A glutamine on one helix of the target, an alpha/beta holydrase fold-3 domain-containing protein, was the landmark of this site: side chains from the second and third helices of an 89-residue minibinder converged on it. All structures and changes in binding described here were computed, not measured.

Target sequence: MTPEIRAKLAAYGTELTPGMMGGTQEIYRALQPGLPAGAKLTRDHRYGPDERHRLDIFTKDGLSGAPVLVFVHGGGFVMGDKTTEGSPFYDNIGGFAVDEGYVGVTMTYRLAPAVQWPAGGEDVAAAVTWLRENIAQFGGDPERIFVMGQSAGAVHVADYVARFSPAIAGALLISGIYDVAAAEPNQFQKAYYGEDPFGWAPASTVAGLVTAKIPVLMTVSEFDPVDFQRQAASFAERYATTNKAFPRLHWLAGHNHLSPVLEIGTPDSDLEHHIMNFIATV

Starting binder: DEREELRKELEKNREEFEELVERYEKQRKKSKDEDEEDKELFEMIAFLMEKFRSSMKRFDNSPNPKQLLKMVKRMINFLEYLLDKLEKR

Predicted complex (target, then binder):
């Protein structure tokens, strides 16, 4: 990250405003190189009956038994997509995967208020089940599936890990909320979890993440809203108390809520290094 | 022809959006901005209205107009959900 980009991201502040989100996207859109040469993209594979039960697969000739990197987008439970018109996001993540010799996957899931908790975690589980059955024909190893989520996507991946105890190779949680009962209520959360925050405790995933049998990587950004920062701190304390070791947690200097995943595919991406090291060592 | 059918449906969504804007303005005029949840609802509705307008500007240049239409319909549905909550308070 250049000092100029860091200064711009710092100036947006920590709040999730249209100006911060739009400005951050514009910075990284301009830096995206496009998909790597030889990348093969197939869109909208159906992993379930809903119109949102779709995933895109990024591969290339010659991949065999490759790690699979699955990306679950954010958007406050009520919006977001795996691809956006006129934008490299999140094809950039699939491109990175292919460039590193992985099979890349980006997926969508059902949205609130049409559905409520635990629909998002169920959709991650359904997508992984489909991938386990089908990814070998795209060069992926069904025993080496890594599931990464950002923001609301991290919440859904965490729910999948905590509730299903899955046999995936690892989970990557980018700026999520895991102690739902302790989160500051907002209308996005009310649309997904229900109107009464006192009823949200069963949706918390922190206990299941702390005791998870699979590797979990967590990140939090320097310019994340404070609630996300408190969530990472609470997880780390609880993890250390329970496991007598510090978790795989990265504090991403100079980053805001969006920039870690939007930076993927650019020449100097911090999150890419953490992803590659995680996949290589677990 | 297919794009023209989608344009007609997009225009229906624009009309629905304009009705939601009128409902928002009516509630805004009545509000004294004293309740924190009311403030949050007004701010979130305004945010989503801005996103809707931005998305509508991109229709003619969209490589996937069906996906854009689904996105704007979801925005309208959530706006209506929030306005219903605000109006019941």
């Amino acid at each position: 990250m250049t000092p100029e980009i860091r200064a711009k991201l710092a100036a947006y502040g920590t709040e999730l405003t249209p100006g911060m989100m739009g400005g951050t996207q514009e910075i990284y859109r301009a830096l995206q190189p496009g998909l790597p040469a030889g990348a093969k993209l197939t869109r909208d594979h159906r992993y379930g009956p809903d119109e949102r039960h779709r995933l895109d697969i990024f591969t290339k000739d010659g991949l065999s038994g490759a790690p699979v990197l699955v990306f679950v987008h954010g958007g406050g439970f009520v919006m977001g997509d795996k691809t956006t018109e006129g934008s490299p996001f999140y094809d950039n993540i699939g491109g990175f995967a292919v460039d590193e010799g992985y099979v890349g996957v980006t997926m969508t899931y059902r949205l609130a208020p049409a559905v409520q908790w635990p629909a998002g975690g169920e959709d991650v589980a359904a997508a992984v089940t489909w991938l386990r059955e089908n990814i070998a024909q795209f060069g992926g190893d069904p025993e080496r599936i890594f599931v990464m989520g950002q923001s609301a996507g991290a919440v859904h991946v965490a729910d999948y890990v905590a509730r299903f105890s899955p046999a995936i190779a690892g989970a990557l949680l980018i700026s999520g909320i895991y102690d739902v009962a302790a989160a500051e209520p907002n209308q996005f959360q009310k649309a997904y979890y229900g109107e009464d925050p006192f009823g949200w405790a069963p949706a918390s995933t922190v206990a299941g993440l702390v005791t998870a049998k699979i590797p979990v990587l967590m990140t939090v950004s320097e310019f994340d809203p404070v609630d996300f920062q408190r969530q990472a701190a609470s997880f780390a304390e609880r993890y250390a108390t329970t496991n007598k070791a510090f978790p795989r947690l990265h504090w991403l200097a100079g980053h805001n809520h969006l920039s870690p995943v939007l930076e993927i595919g650019t020449p100097d991406s911090d999150l890419e290094h953490h992803i590659m090291n995680f996949i290589a060592t677990v | 022809d297919e794009r023209e059918e989608l344009r007609k449906e997009l225009e229906k969504n624009r009309e629905e959006f304009e009705e939601l804007v009128e409902r928002y303005e009516k509630q805004r005029k009545k509000s004294k901005d004293e309740d924190e949840e009311d403030k949050e609802l007004f701010e979130m509705i305004a945010f989503l209205m801005e996103k809707f307008r931005s998305s509508m500007k991109r229709f003619d240049n969209s490589p996937n107009p069906k996906q854009l239409l689904k996105m704007v319909k979801r925005m309208i549905n959530f706006l209506e959900y929030l306005l219903d909550k605000l109006e019941k308070r």

That glutamine was Q187. Nearby, the target offered a nonpolar patch (V78, P113, F188, A191), along with loops carrying E51, R52, D81 and E85. Each round mutated the incumbent, the best design up to that point.

Round 1 tried E40D/F78Y. The binder's E40 lay against target N186 and Q187, hydrogen-bonding to the latter's backbone, while its F78 covered the nonpolar patch. Introduced into the starting design, the pair produced a loss in predicted binding and was dropped. No reliable pose emerged. A shorter acid may have fallen short of the backbone, or the added hydroxyl may have suited the patch poorly.

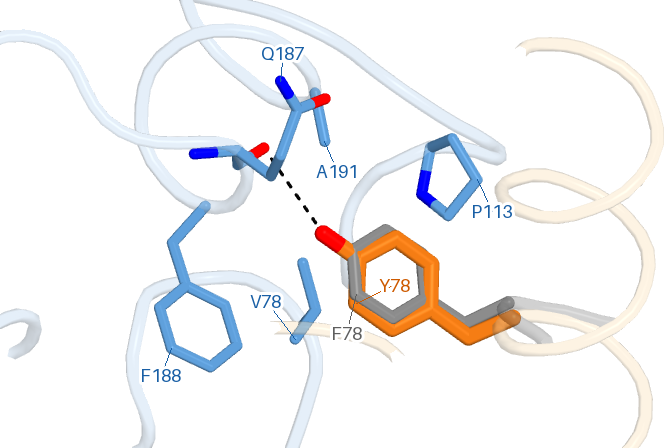
F78Y, with the old side chain in gray, the new one in orange, and target V78, P113, Q187, F188 and A191 in blue. These views use one predicted model apiece and draw its polar contacts as dashes; the text counts only contacts that most of the models share.

Round 2 tried L68F in helix 3, where the leucine only grazed target E85. Given this mutation, the binder was expected to bind about the same, so the incumbent stayed. The complex could not be modelled with confidence, and no contacts explained the result.

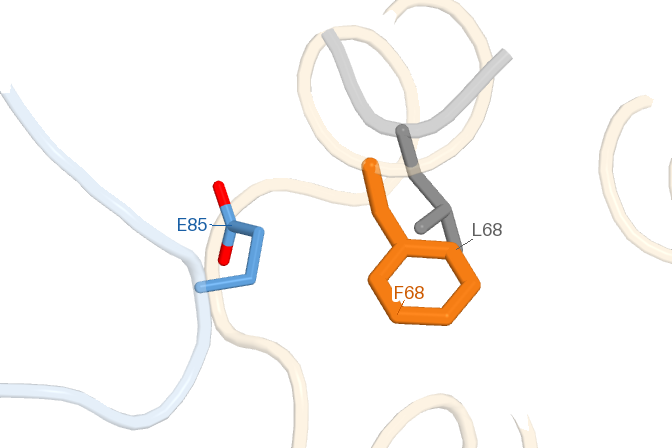
L68F beside target E85.

Round 3 tried R53A/P63K. The binder's R53, in helix 2, had no lasting target contact, and its loop residue P63 rested on target E85. The binder ended up with better predicted binding, and both mutations were kept. A53 still had no steady partner, while the K63 backbone hydrogen-bonded to E85. Replacing proline frees a backbone NH, a plausible reason, though neither mutation was tested alone.

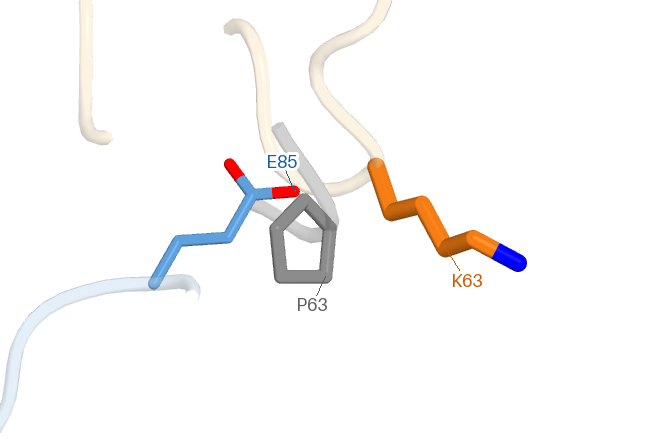
P63K beside target E85.

Round 4 made one change in helix 3, K85F. The lysine hydrogen-bonded to target Q187 and lay against target E195 in a salt bridge. The predicted outcome was a steep decline, and K85 stayed. There was no dependable pose, but a phenyl ring can supply neither polar interaction, which probably accounted for the loss.

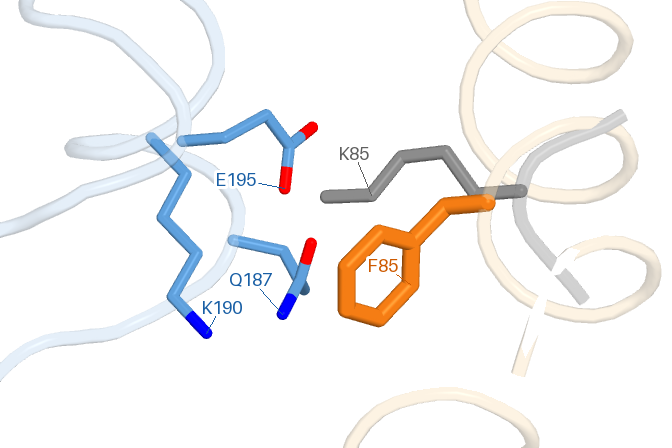
K85F with target Q187, K190 and E195.

Round 5 tried K73R/Y81F, both in helix 3. K73 had no steady contact, whereas Y81 sat on target P113 and A191 and hydrogen-bonded to E195. In the incumbent, the pair lowered computed binding and was discarded. The pose was uncertain. Losing the hydroxyl that reached E195 seemed the likelier cause, although K73R could have contributed.

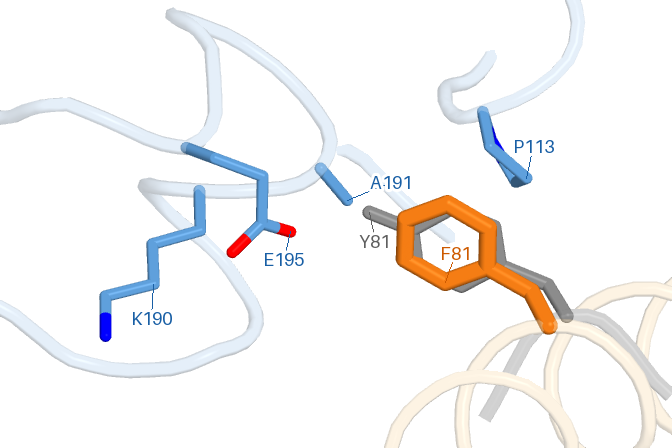
Y81F with target P113, K190, A191 and E195.

Round 6 tried L41H/F78A. The binder's L41 leaned on target Q187, and its F78 on target V78, P113 and F188. With these mutations it was expected to bind far worse, and neither was kept. No trustworthy pose was found. Alanine may have left the nonpolar patch uncovered, and a polar histidine may have fitted poorly against Q187.

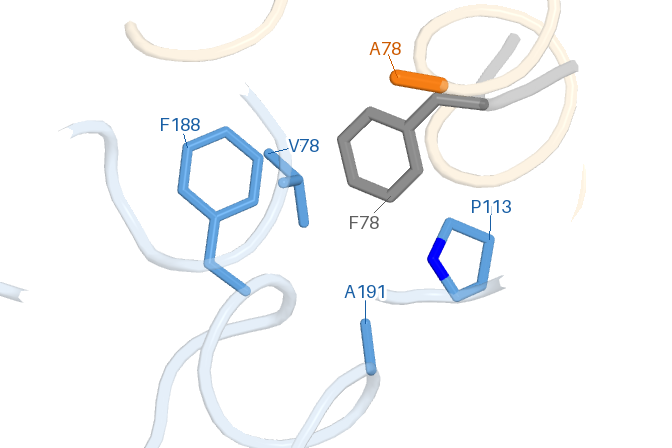
F78A with target V78, P113, F188 and A191.

Round 7 tried E37D/K85R. Both original residues hydrogen-bonded to target Q187, with E37 also salt-bridged to target K190 and K85 to target E195. The binder ended up far weaker in prediction, so the incumbent held. Its placement was unresolved. Since both charges were preserved, side-chain length or shape probably mattered at one or both positions.

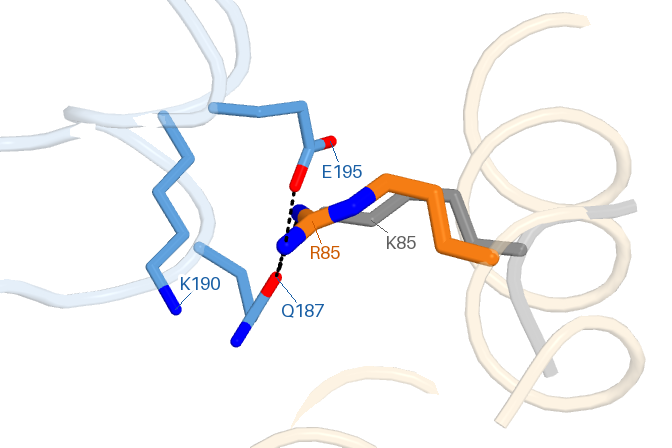
K85R with target Q187, K190 and E195.

Round 8 tried M44K/R74Q. The binder's M44 touched target Q187 and F188, and its R74 formed a salt bridge with target E51 while lying near the like-charged R52. The computed outcome was essentially no change, and the pair was not adopted. K44 retained only F188, while Q74 met target M79 and L111 and hydrogen-bonded to the G80 backbone. Elsewhere, binder L48, S62 and Q67 gained packing, but K70 lost its salt bridge to target E51 and F78 left target P113. Gains and losses may have cancelled.

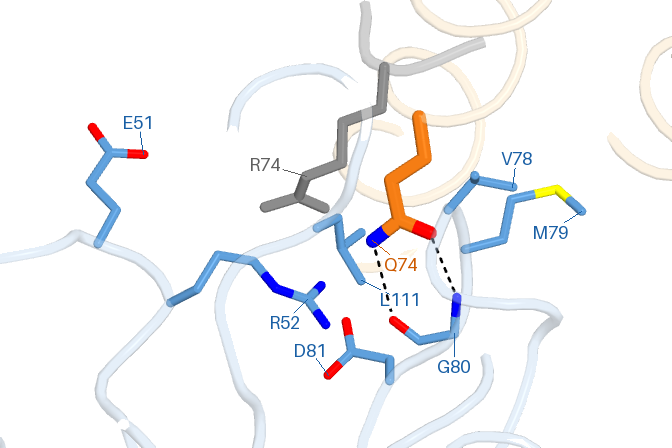
R74Q with target E51, R52, M79, G80 and L111.

Round 9 tried M44L/K70M. In helix 2, M44 lay on target Q187 and F188; in helix 3, K70 was packed and salt-bridged against target E51. Introduced together, the mutations produced a large gain in predicted binding and were carried forward. L44 kept both partners, M70 only brushed E51, and binder E40 and F47 lost touch with target N186 and M21, respectively. These contacts did not explain the gain. Leucine's lower flexibility may have helped, as may the lower cost of shielding methionine from water compared with lysine.

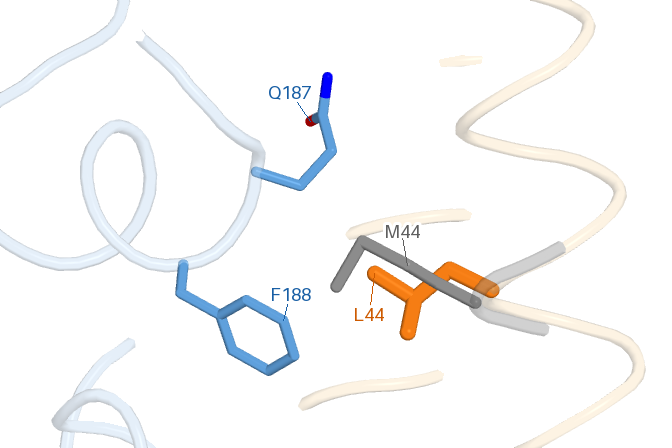
M44L with target Q187 and F188.

Round 10 tried E40K/Q67L. The binder's E40 hydrogen-bonded to the side chain and backbone of target Q187, and its Q67 to target D81 and the T83 backbone. Given this pair, the binder was expected to bind far worse, and the incumbent remained. No convincing pose resulted. Neither new side chain accepts hydrogen bonds, and leucine donates none, so either polar anchor could have failed.

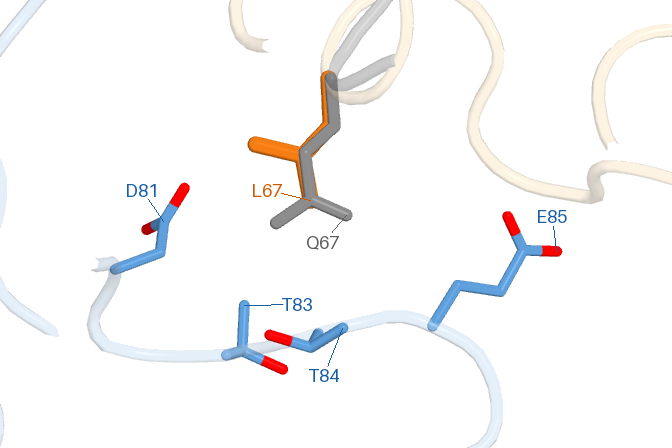
Q67L with target D81, T83, T84 and E85.

Round 11 tried L41I/I45A in helix 2, where L41 touched target Q187 and I45 had no consistent target contact. The binder came out binding better in the prediction and became the incumbent. I41 still met Q187, and A45 made no steady contact. Binder F78 now also reached Q187, and Y81 gained a hydrogen bond to the backbone of target A191. Either mutation, or both, may have let the helices settle more snugly.

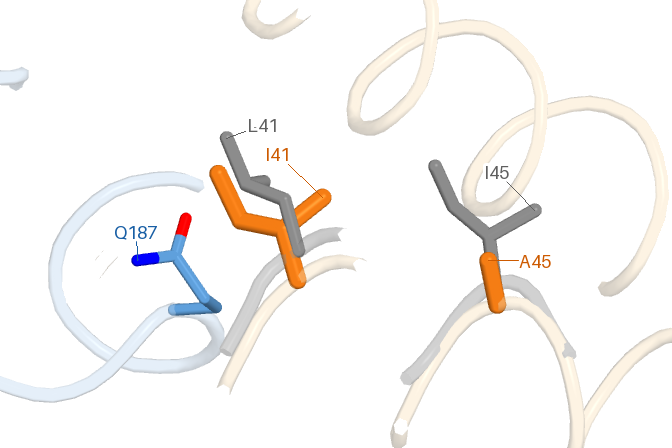
L41I/I45A with target Q187.

Round 12 tried L44R/L82V. Both binder leucines pressed on target Q187, and L44 also on F188. The result for modelled binding was a sharp decline, and the leucines stayed. The pose was unreliable. Arginine may have been too bulky, or valine too short to reach Q187. Charge alone was a weaker explanation, since lysine at 44 had been tolerated alongside R74Q.

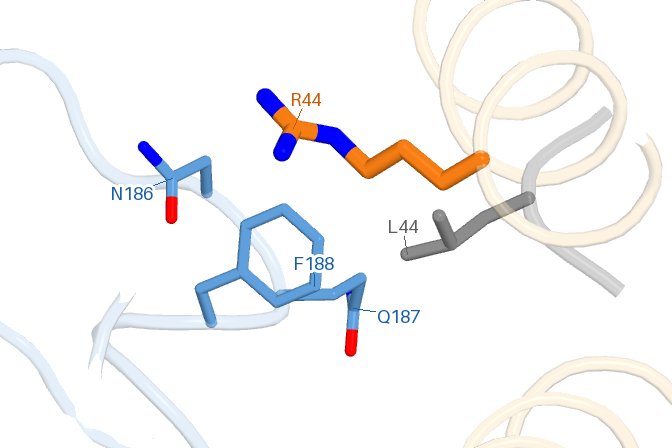
L44R with target N186, Q187 and F188.

Round 13 tried Q67Y/M70Y in helix 3. Q67 hydrogen-bonded to target D81 and the T83 backbone, and M70 skimmed target E51. Placed in the incumbent, the tyrosines reduced predicted binding and were set aside. Y67 rested on D81 without either hydrogen bond, and Y70 hardly reached E51. The missing bonds were the likeliest cause, though the mutations were not separated.

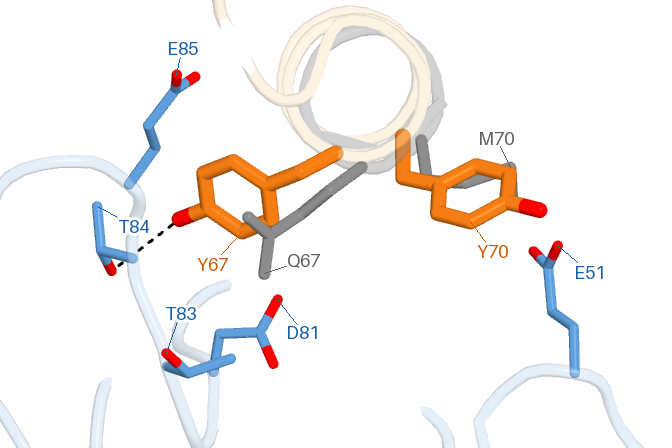
Q67Y/M70Y with target E51, D81, T83, T84 and E85.

Round 14 tried R74A in helix 3, where the arginine by then lay against target L111. Given alanine there, the binder was expected to bind better, and the mutation was kept. A74 only grazed target V78 and L111, but binder K66 gained a salt bridge to target E51, M70 settled on E51, and F78 reached target A191. Removing a long, charged side chain may have let its neighbors approach more closely.

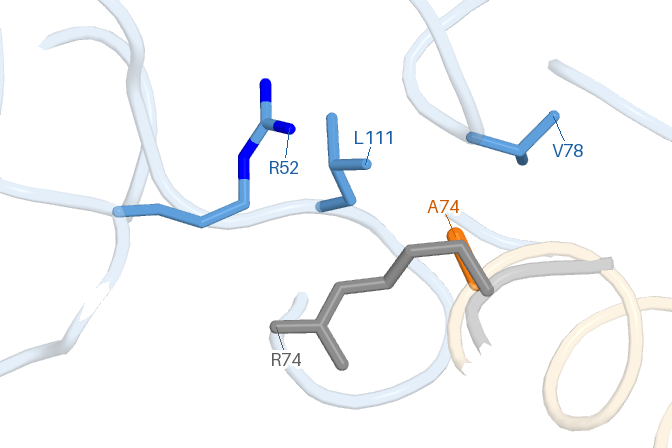
R74A with target R52, V78 and L111.

The best design overall carried L41I/M44L/I45A/R53A/P63K/K70M/R74A. It was predicted to bind far better than the start, with a confidently modelled interface.

Final binder: DEREELRKELEKNREEFEELVERYEKQRKKSKDEDEEDKEIFELAAFLMEKFASSMKRFDNSKNPKQLLMMVKAMINFLEYLLDKLEKR

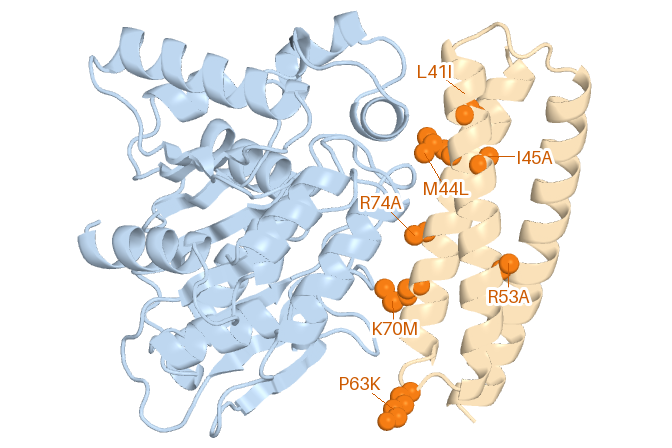
The final complex, with the target pale blue, the binder pale orange, and side chains that differ from the start as orange spheres.

The predictions favored a binder that surrounded target Q187 with hydrogen-bonding partners (E37, E40, K85) and aliphatic packing (I41, L44, L82), while E37 and K85 paired with target K190 and E195. They favored F78 and Y81 over the nonpolar patch, with the tyrosine hydroxyl available to E195. Facing the target's loops, the preferred binder had glutamine at 67, a free backbone NH at 63, lysine at 66, methionine at 70 and a small residue at 74. Of these preferences, only those at 74 and 85 rested on single mutations. The clearest thing to avoid was trading K85 for a nonpolar ring. Paired mutations also argued against shortening the acids at 37 and 40, reversing the charge at 40, shrinking or hydroxylating F78, and giving up the hydrogen bonds of Q67 or Y81.